# Mutating a minibinder against SarZ

The target is the bacterial HTH-type transcriptional regulator SarZ.

Target sequence: MNTGDIISLISKISEKTNKFIINEMKSFGIKDLAPSHGDILFVLLKNEKLTMKEISEKINKDKSTVTALIDKLIKHGYVEKTRDFKDNRVVFVTLTKKGRELKPLFEAISHNLLSTAYKDINEEESEELLKTLVKLYNNF

Starting binder sequence: MKKHKLSSKRYLEVVQAVVKAAAPRVRSGKMSLEELLDMVKQALERAEEEGPDFDPQEFLEDYFNQ

The predicted pose of the binder on its target:
Amino acid sequence: MNTGDIISLISKISEKTNKFIINEMKSFGIKDLAPSHGDILFVLLKNEKLTMKEISEKINKDKSTVTALIDKLIKHGYVEKTRDFKDNRVVFVTLTKKGRELKPLFEAISHNLLSTAYKDINEEESEELLKTLVKLYNNF
Amino acid sequence: MKKHKLSSKRYLEVVQAVVKAAAPRVRSGKMSLEELLDMVKQALERAEEEGPDFDPQEFLEDYFNQ
Repeated sequence: MNTGDIISLISKISEKTNKFIINEMKSFGIKDLAPSHGDILFVLLKNEKLTMKEISEKINKDKSTVTALIDKLIKHGYVEKTRDFKDNRVVFVTLTKKGRELKPLFEAISHNLLSTAYKDINEEESEELLKTLVKLYNNF
Repeated sequence: MKKHKLSSKRYLEVVQAVVKAAAPRVRSGKMSLEELLDMVKQALERAEEEGPDFDPQEFLEDYFNQ
């Protein structure tokens, strides 16, 4: 393995991360959701309400993908769409009570993921990795 | 009723203890997601009421040995 393999390695790590999150969600009884659904739930936990455009920007997915993700979250009862009282053309996505109740479980999943991913990686190593990954990210 | 604000570290400690103990039962179908969420809520409420005296392991023993 050499430095030319880094991009492929990043892709493989992303796949491993997704599998880990899916397995964690299954073990908690959270069924039929992908990690990107978790991403939406996380941003809605941090932001009381968001438009579809704002969600698309925050999770870095196109609108058609976000629409499909939101539709499934609505089907499961975790999110709902509401209209702005002052401007009926504005639609917000918000968490239901059922969706907010998932907060502790998603915080646990996040902690378990980071603990697994950073095993035997100290703070200096992780800071150097972050600096390099940000450079790679910004080249695109 | 007295309530103690949980630090982020303490909050996560309580949640992790409950989740770790309950997950096998959830995976086997003996405990639902709703039951897990209610158990987590109960543990966090007890931790806020008891403060430093709250012991997650004692809570788990009480919950599963009833």

All structures and binding outcomes here are computed predictions, not measurements.

## 1. Y11F/L12K/V26L

Y11F/L12K/V26L underperforms the starting binder, the first reference, in silico. In the reference's helix 1, Y11 lies against target E107 and hydrogen-bonds to it, L12 meets target H111, and V26 meets target F28. The variant cannot be placed reliably, so its contacts are unknown. Losing the tyrosine hydroxyl may matter, but its effect cannot be separated from the other mutations.

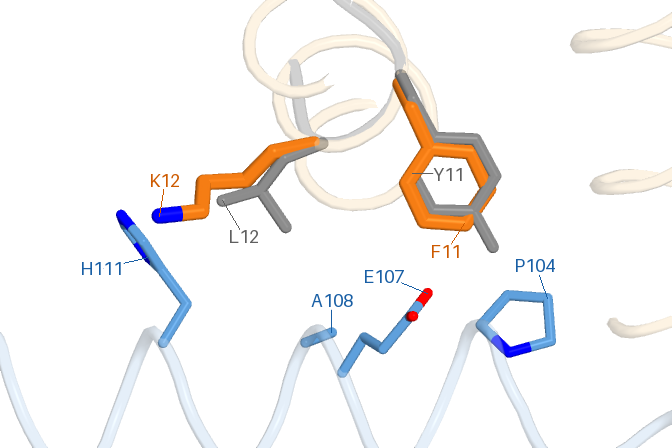
Y11F and L12K laid onto the reference pose near target P104, E107, A108 and H111, with old side chains gray, new ones orange and target residues blue. The close-ups each come from a single predicted structure, whose polar contacts are dashed; a bond that most other predictions lack is treated as absent in the text.

## 2. V15A/L33V/L36A

With V15A/L33V/L36A, the binder underperforms by a wide margin in silico. In the reference, V15 rests on target P104, while in helix 2, L33 covers target G29, I30 and L102, and L36 covers target F28 and L105. Each mutation shrinks a side chain facing this nonpolar surface, which may explain why no dependable complex emerges.

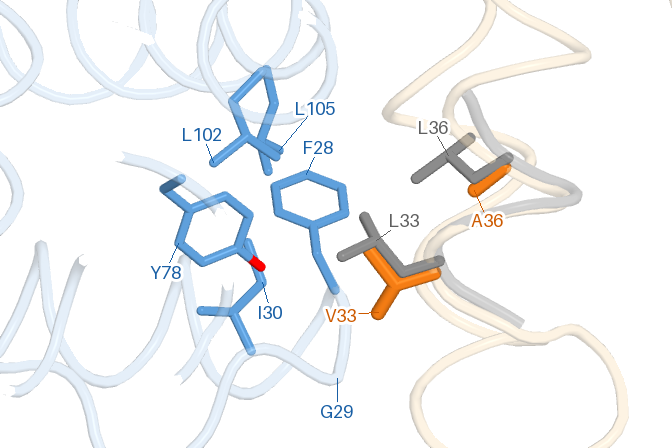
L33V and L36A beside target F28, G29, I30, L102 and L105.

## 3. L33S

L33S alone underperforms the reference in silico, and its position on the target is uncertain. A small, polar serine probably cannot replace the leucine's nonpolar contact with target G29, I30 and L102. The starting binder remains the reference.

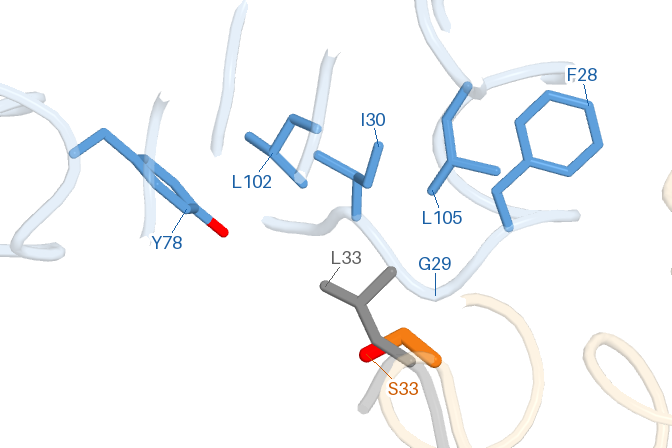
L33S with target G29, I30, Y78 and L102.

## 4. L36N

L36N strongly outperforms the reference in silico. The leucine sits against target F28 and L105, whereas the asparagine hydrogen-bonds to the backbone of F28. That target residue lies where a helix gives way to a loop, and backbone groups at helix ends often lack partners, so satisfying one plausibly explains the gain.

Elsewhere, binder V26 gains contact with target S27, binder Q16 loses its hydrogen bond to target H111, and binder L37 leaves target E101. This variant becomes the reference.

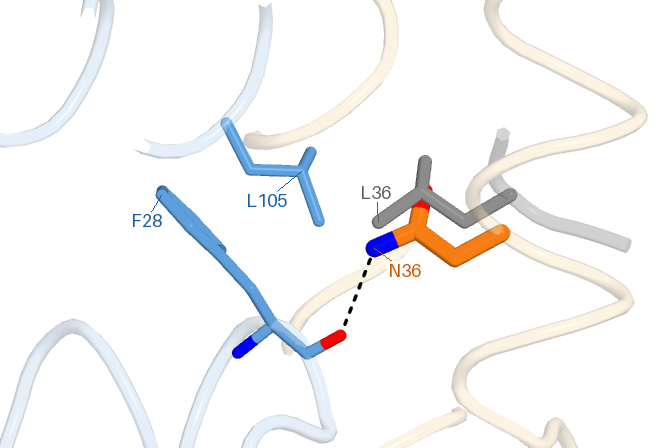
L36N next to target F28 and L105.

## 5. Y11H/Q16T/V40L

In silico, Y11H/Q16T/V40L underperforms the new reference. Binder Y11 contacts target P104 and hydrogen-bonds to target E107, but histidine only grazes them. Binder Q16 hydrogen-bonds to target N112 and the A108 backbone, while threonine merely brushes target H111. Position 40 keeps its contact with target P104, and binder L37 trades target L102 for E101. The shorter side chains at 11 and 16 are plausible causes, though neither is tested alone.

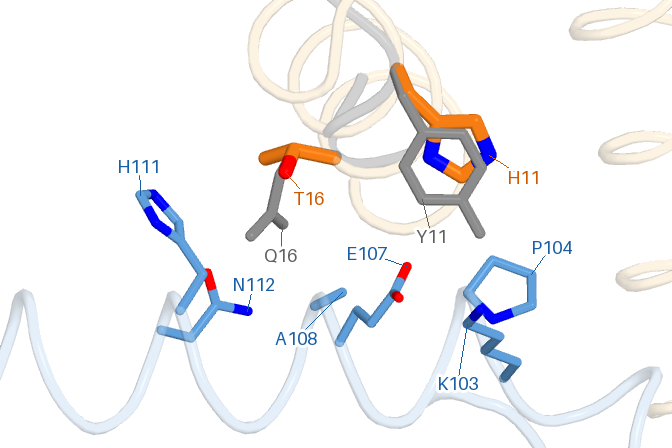
Y11H and Q16T along target P104, E107, A108, H111 and N112.

## 6. S8K/Q16N/L37I

The S8K/Q16N/L37I variant outperforms the reference in silico. Binder S8 has no lasting partner, whereas lysine forms a salt bridge with target E107. Binder N16 keeps the hydrogen bond to target N112 but gives up the glutamine's hold on target A108. Binder I37 retains target L105 and exchanges target L102 for E101.

In addition, binder V19 reaches target L105, and binder K41 settles against target E101 in a salt bridge. Better pairing with the target's glutamates may contribute, but no single mutation can take the credit. All three carry forward.

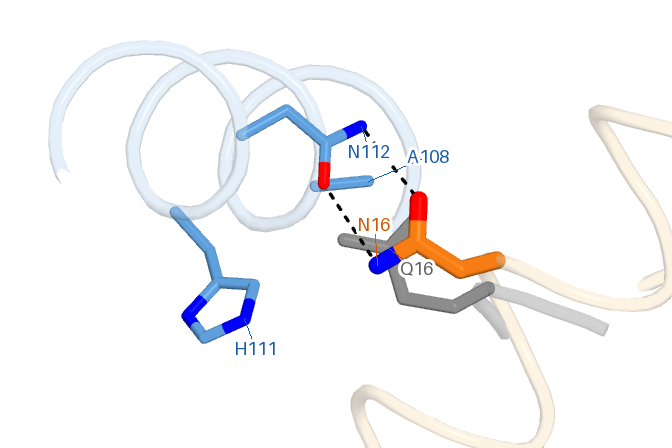
Q16N facing target A108, H111 and N112.

## 7. L12I/V19A/N36S

L12I/V19A/N36S underperforms in silico and is dropped. Binder I12 adds target A108 to the leucine's contacts with E107 and H111, while binder A19 keeps target F28 but loses L105. Serine at 36 lacks the hydrogen bond to the target F28 backbone, perhaps because it is too short.

Binder V15 gains target L105 and A108, and binder K20 forms a salt bridge with target E24. Meanwhile, binder A23 and V26 leave target S27, and binder L33 leaves target G29. The losses around target F28 appear to outweigh the gains.

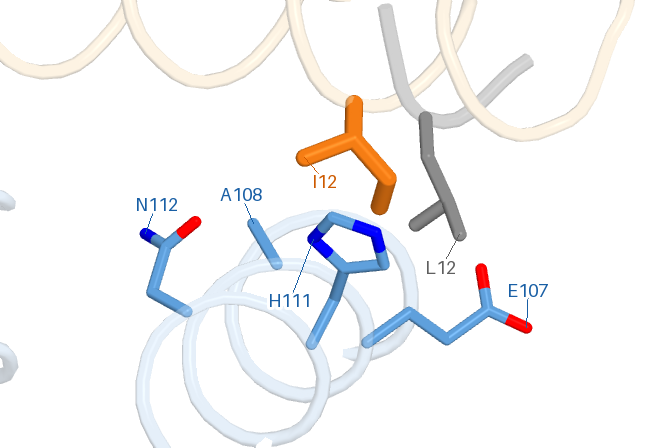
L12I near target E107, A108, H111 and N112.

## 8. V19L

V19L roughly matches the reference in silico. Leucine contacts target F28 and L105 just as valine does, suggesting room for a slightly larger aliphatic side chain but no benefit from it. The reference keeps V19.

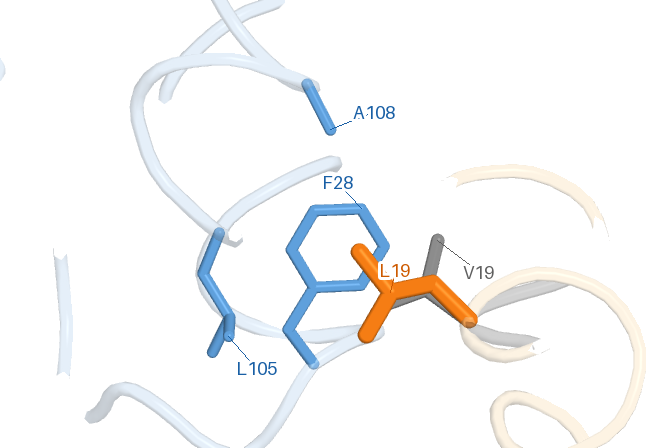
V19L beside target F28, L105 and A108.

## 9. A23L/V26L/N36W

Combining A23L/V26L/N36W gives a binder that greatly underperforms in silico. In the reference, A23 and V26 lie against target S27, and N36 hydrogen-bonds to the target F28 backbone. The variant has no trustworthy placement. Added bulk may crowd this end of the target helix, and tryptophan is unlikely to reproduce the asparagine's bonding geometry.

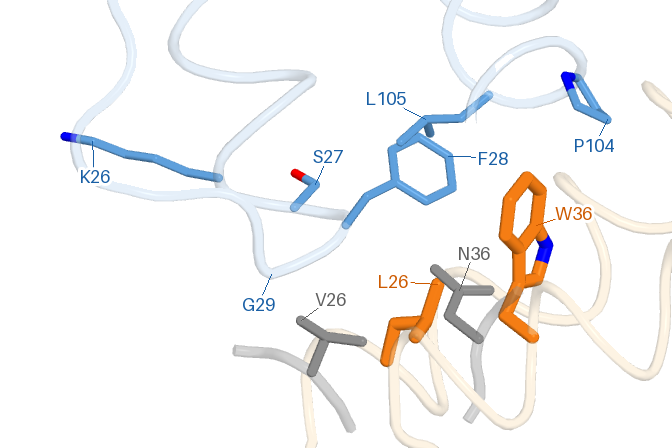
V26L and N36W around target S27, F28, G29 and L105.

## 10. L33V/N36R/L44M

L33V/N36R/L44M also underperforms heavily in silico, with no reliable complex to inspect. It replaces the leucine covering target G29, I30 and L102, the asparagine bonded to target F28, and a leucine that only skims target P104. The first two mutations disturb more substantial contacts and are the likelier causes, although this variant does not isolate them.

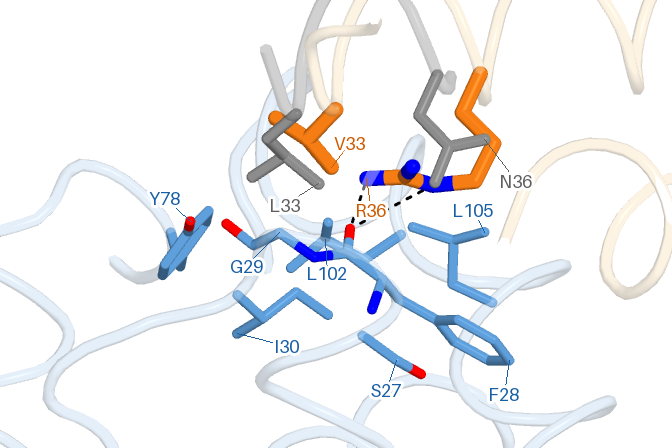
L33V and N36R with target F28, G29, I30, L102 and L105.

## 11. V15L/V26D/L33M

Against the same reference, V15L/V26D/L33M underperforms severely in silico. The original side chains meet target P104 from position 15, target S27 from 26, and target G29, I30 and L102 from 33. The variant's binding arrangement is unresolved, so contacts cannot explain the result. Altered shape at 15 and 33 and a new charge at 26 are all candidates.

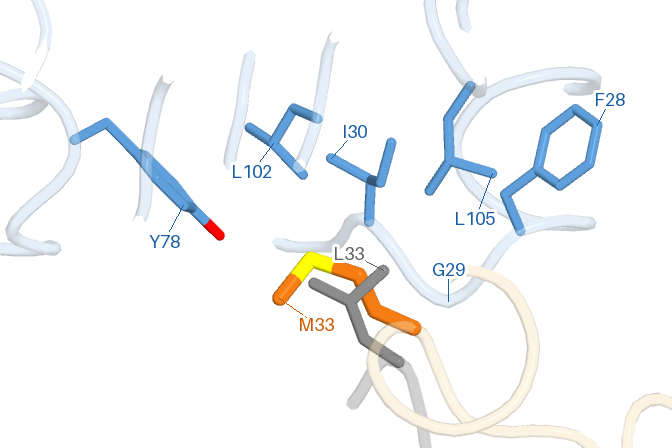
L33M near target F28, G29, I30 and L102.

## 12. N16L/V19I/A23D

In silico, N16L/V19I/A23D underperforms by a large margin. Binder L16 lies against target A108 and H111 but cannot make the asparagine's hydrogen bond to target N112. Binder I19 retains target F28 and L105. Aspartate at 23 hardly meets target S27, where alanine rests, and binder V26 also loses that contact. The missing hydrogen bond and the cost of bringing a carboxylate near the interface are both possible reasons.

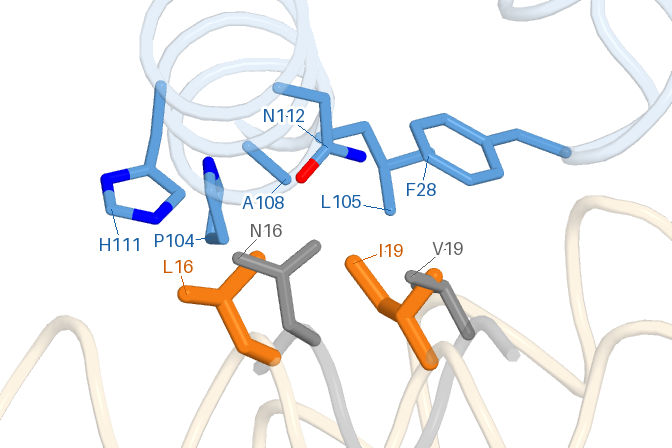
V19I and N16L opposite target F28, L105, A108, H111 and N112.

## 13. Y11K/V15S/V19I

Y11K/V15S/V19I sharply underperforms the reference in silico. Binder Y11 engages target P104 and E107, but lysine finds no consistent partner, despite being opposite in charge to the glutamate. Serine at 15 retains only a trace of the valine's contact with target P104.

Binder I19 extends beyond target F28 and L105 to P104 and A108, and binder R27 gains a hydrogen bond to target S27. Binder N16 trades its bond to target N112 for contact with A108. The additions apparently cannot make up for the lost contacts.

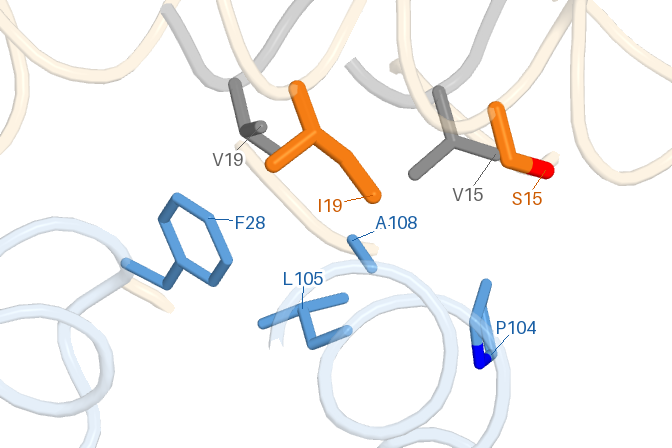
V19I and V15S over target F28, P104, L105 and A108.

## 14. V19F/V26F

The double mutation V19F/V26F underperforms greatly in silico. Binder F19 meets target F28 and L105, as valine does, while position 26 shifts from target S27 to G29 and K31. Binder A23 loses target S27, and binder L33 loses target I30 and L102. One or both rings may wedge the surfaces apart and lift binder L33 from its patch.

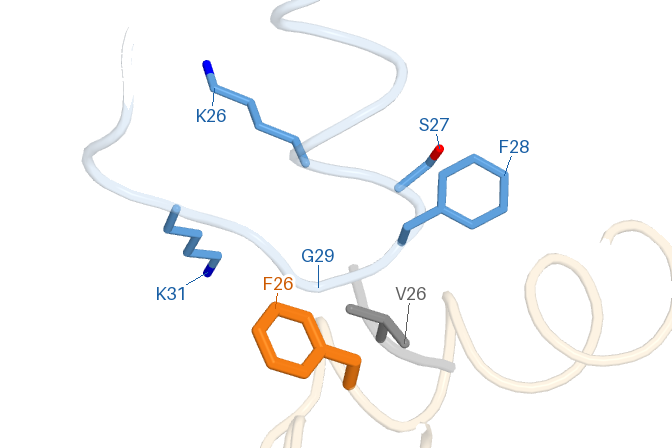
V26F alongside target S27, F28, G29 and K31.

## 15. A21G

A21G performs about level with the reference in silico. Neither alanine nor glycine has a persistent target contact here, which probably explains the tolerance. Elsewhere, binder R27 gains a hydrogen bond to target S27, and binder V19 loses target L105. The mutation is not kept.

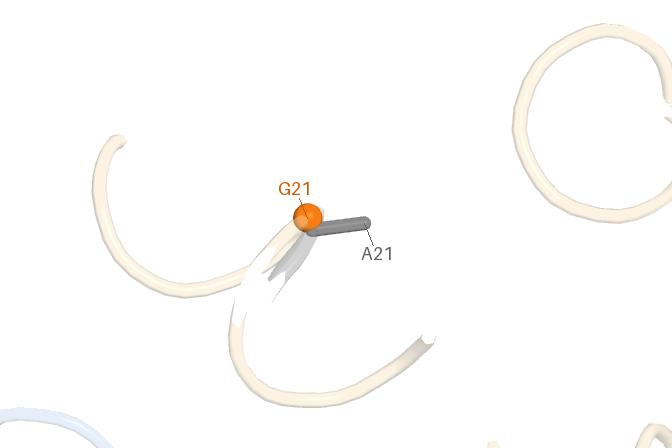
A21G on the binder, with no target residue close enough to draw.

## 16. M39L/K41Y

With M39L/K41Y, the binder outperforms the reference in silico. Position 39 makes no sustained target contact before or after. At 41, the lysine's salt bridge to target E101 gives way to a tyrosine that hydrogen-bonds to the E101 backbone and lies against target E101 and P104.

Binder V19 loses target L105, and binder A23 and V26 lose target S27. The tyrosine's ring and backbone bond may more than repay these losses, though M39L could also help through the binder's own fold. Both mutations enter the reference.

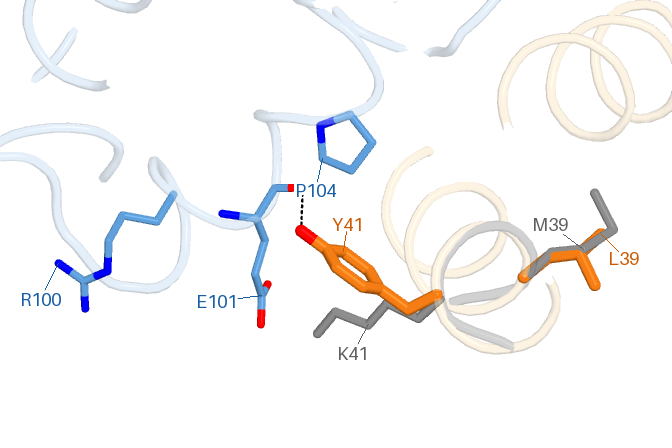
K41Y and M39L with target R100, E101 and P104.

## 17. L33M

On its own, L33M underperforms the updated reference in silico. Methionine keeps the leucine's contacts with target G29, I30 and L102 and adds Y78. Binder A23, V26 and R27 gain target S27, while binder V26 loses target F28. These contacts do not clearly explain the decline, although the more flexible methionine may fit less snugly or cost more to hold in place. The reference keeps L33.

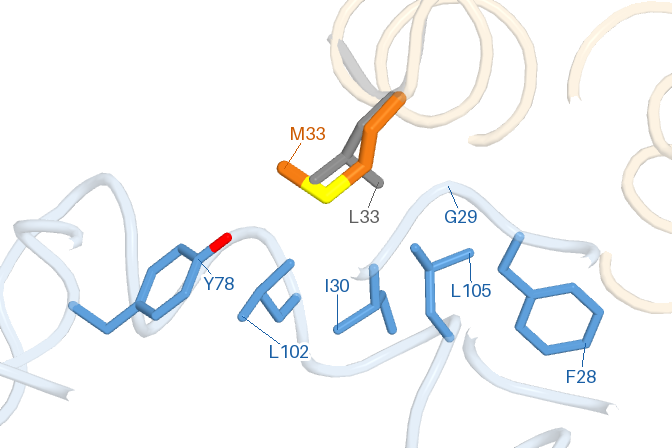
L33M among target G29, I30, Y78 and L102.

## Final design

The best design is variant 16, which carries S8K/Q16N/L36N/L37I/M39L/K41Y. It far outperforms the starting binder in silico, and its interface is predicted with confidence.

Final binder sequence: MKKHKLSKKRYLEVVNAVVKAAAPRVRSGKMSLEENIDLVYQALERAEEEGPDFDPQEFLEDYFNQ

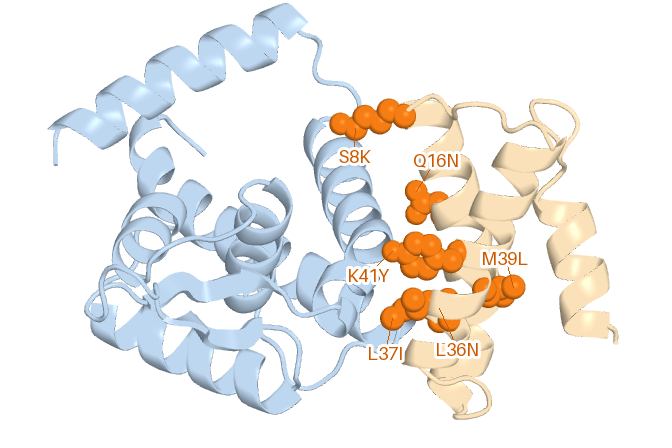
The final complex, with the target pale blue, the binder pale orange and side chains that differ from the start as orange spheres.

## What SarZ wants from a binder

The predictions favor moderately sized nonpolar side chains over target F28, I30, L102 and P104, together with hydrogen bonds to the target backbone. On binder helix 2, the clearest preferences come from single mutations: asparagine at 36, bonded to the target F28 backbone, and leucine at 33, favored over both serine and methionine. Binder I37 and V40 add contact with target E101 and P104, respectively. Tyrosine at 41 meets both and bonds to the E101 backbone, though its benefit is seen only together with M39L.

On binder helix 1, the favored design keeps tyrosine at 11 for target P104 and E107, and an amide at 16 for target N112. Aliphatic side chains complete this face: L12 against target E107 and H111, V15 against target P104, and V19 and V26 against target F28. Leucine is tolerated at 19. Binder K8 arrives in an improved variant, but its salt bridge is not among the final design's contacts.

The predictions argue against replacing binder L33 or N36. With less certainty, because the mutations come in groups, they also disfavor removing the hydrogen-bonding groups at 11 and 16, shrinking 15, and adding bulk or negative charge at 23 and 26. Extra contacts alone do not ensure better predicted binding, especially when established ones are lost.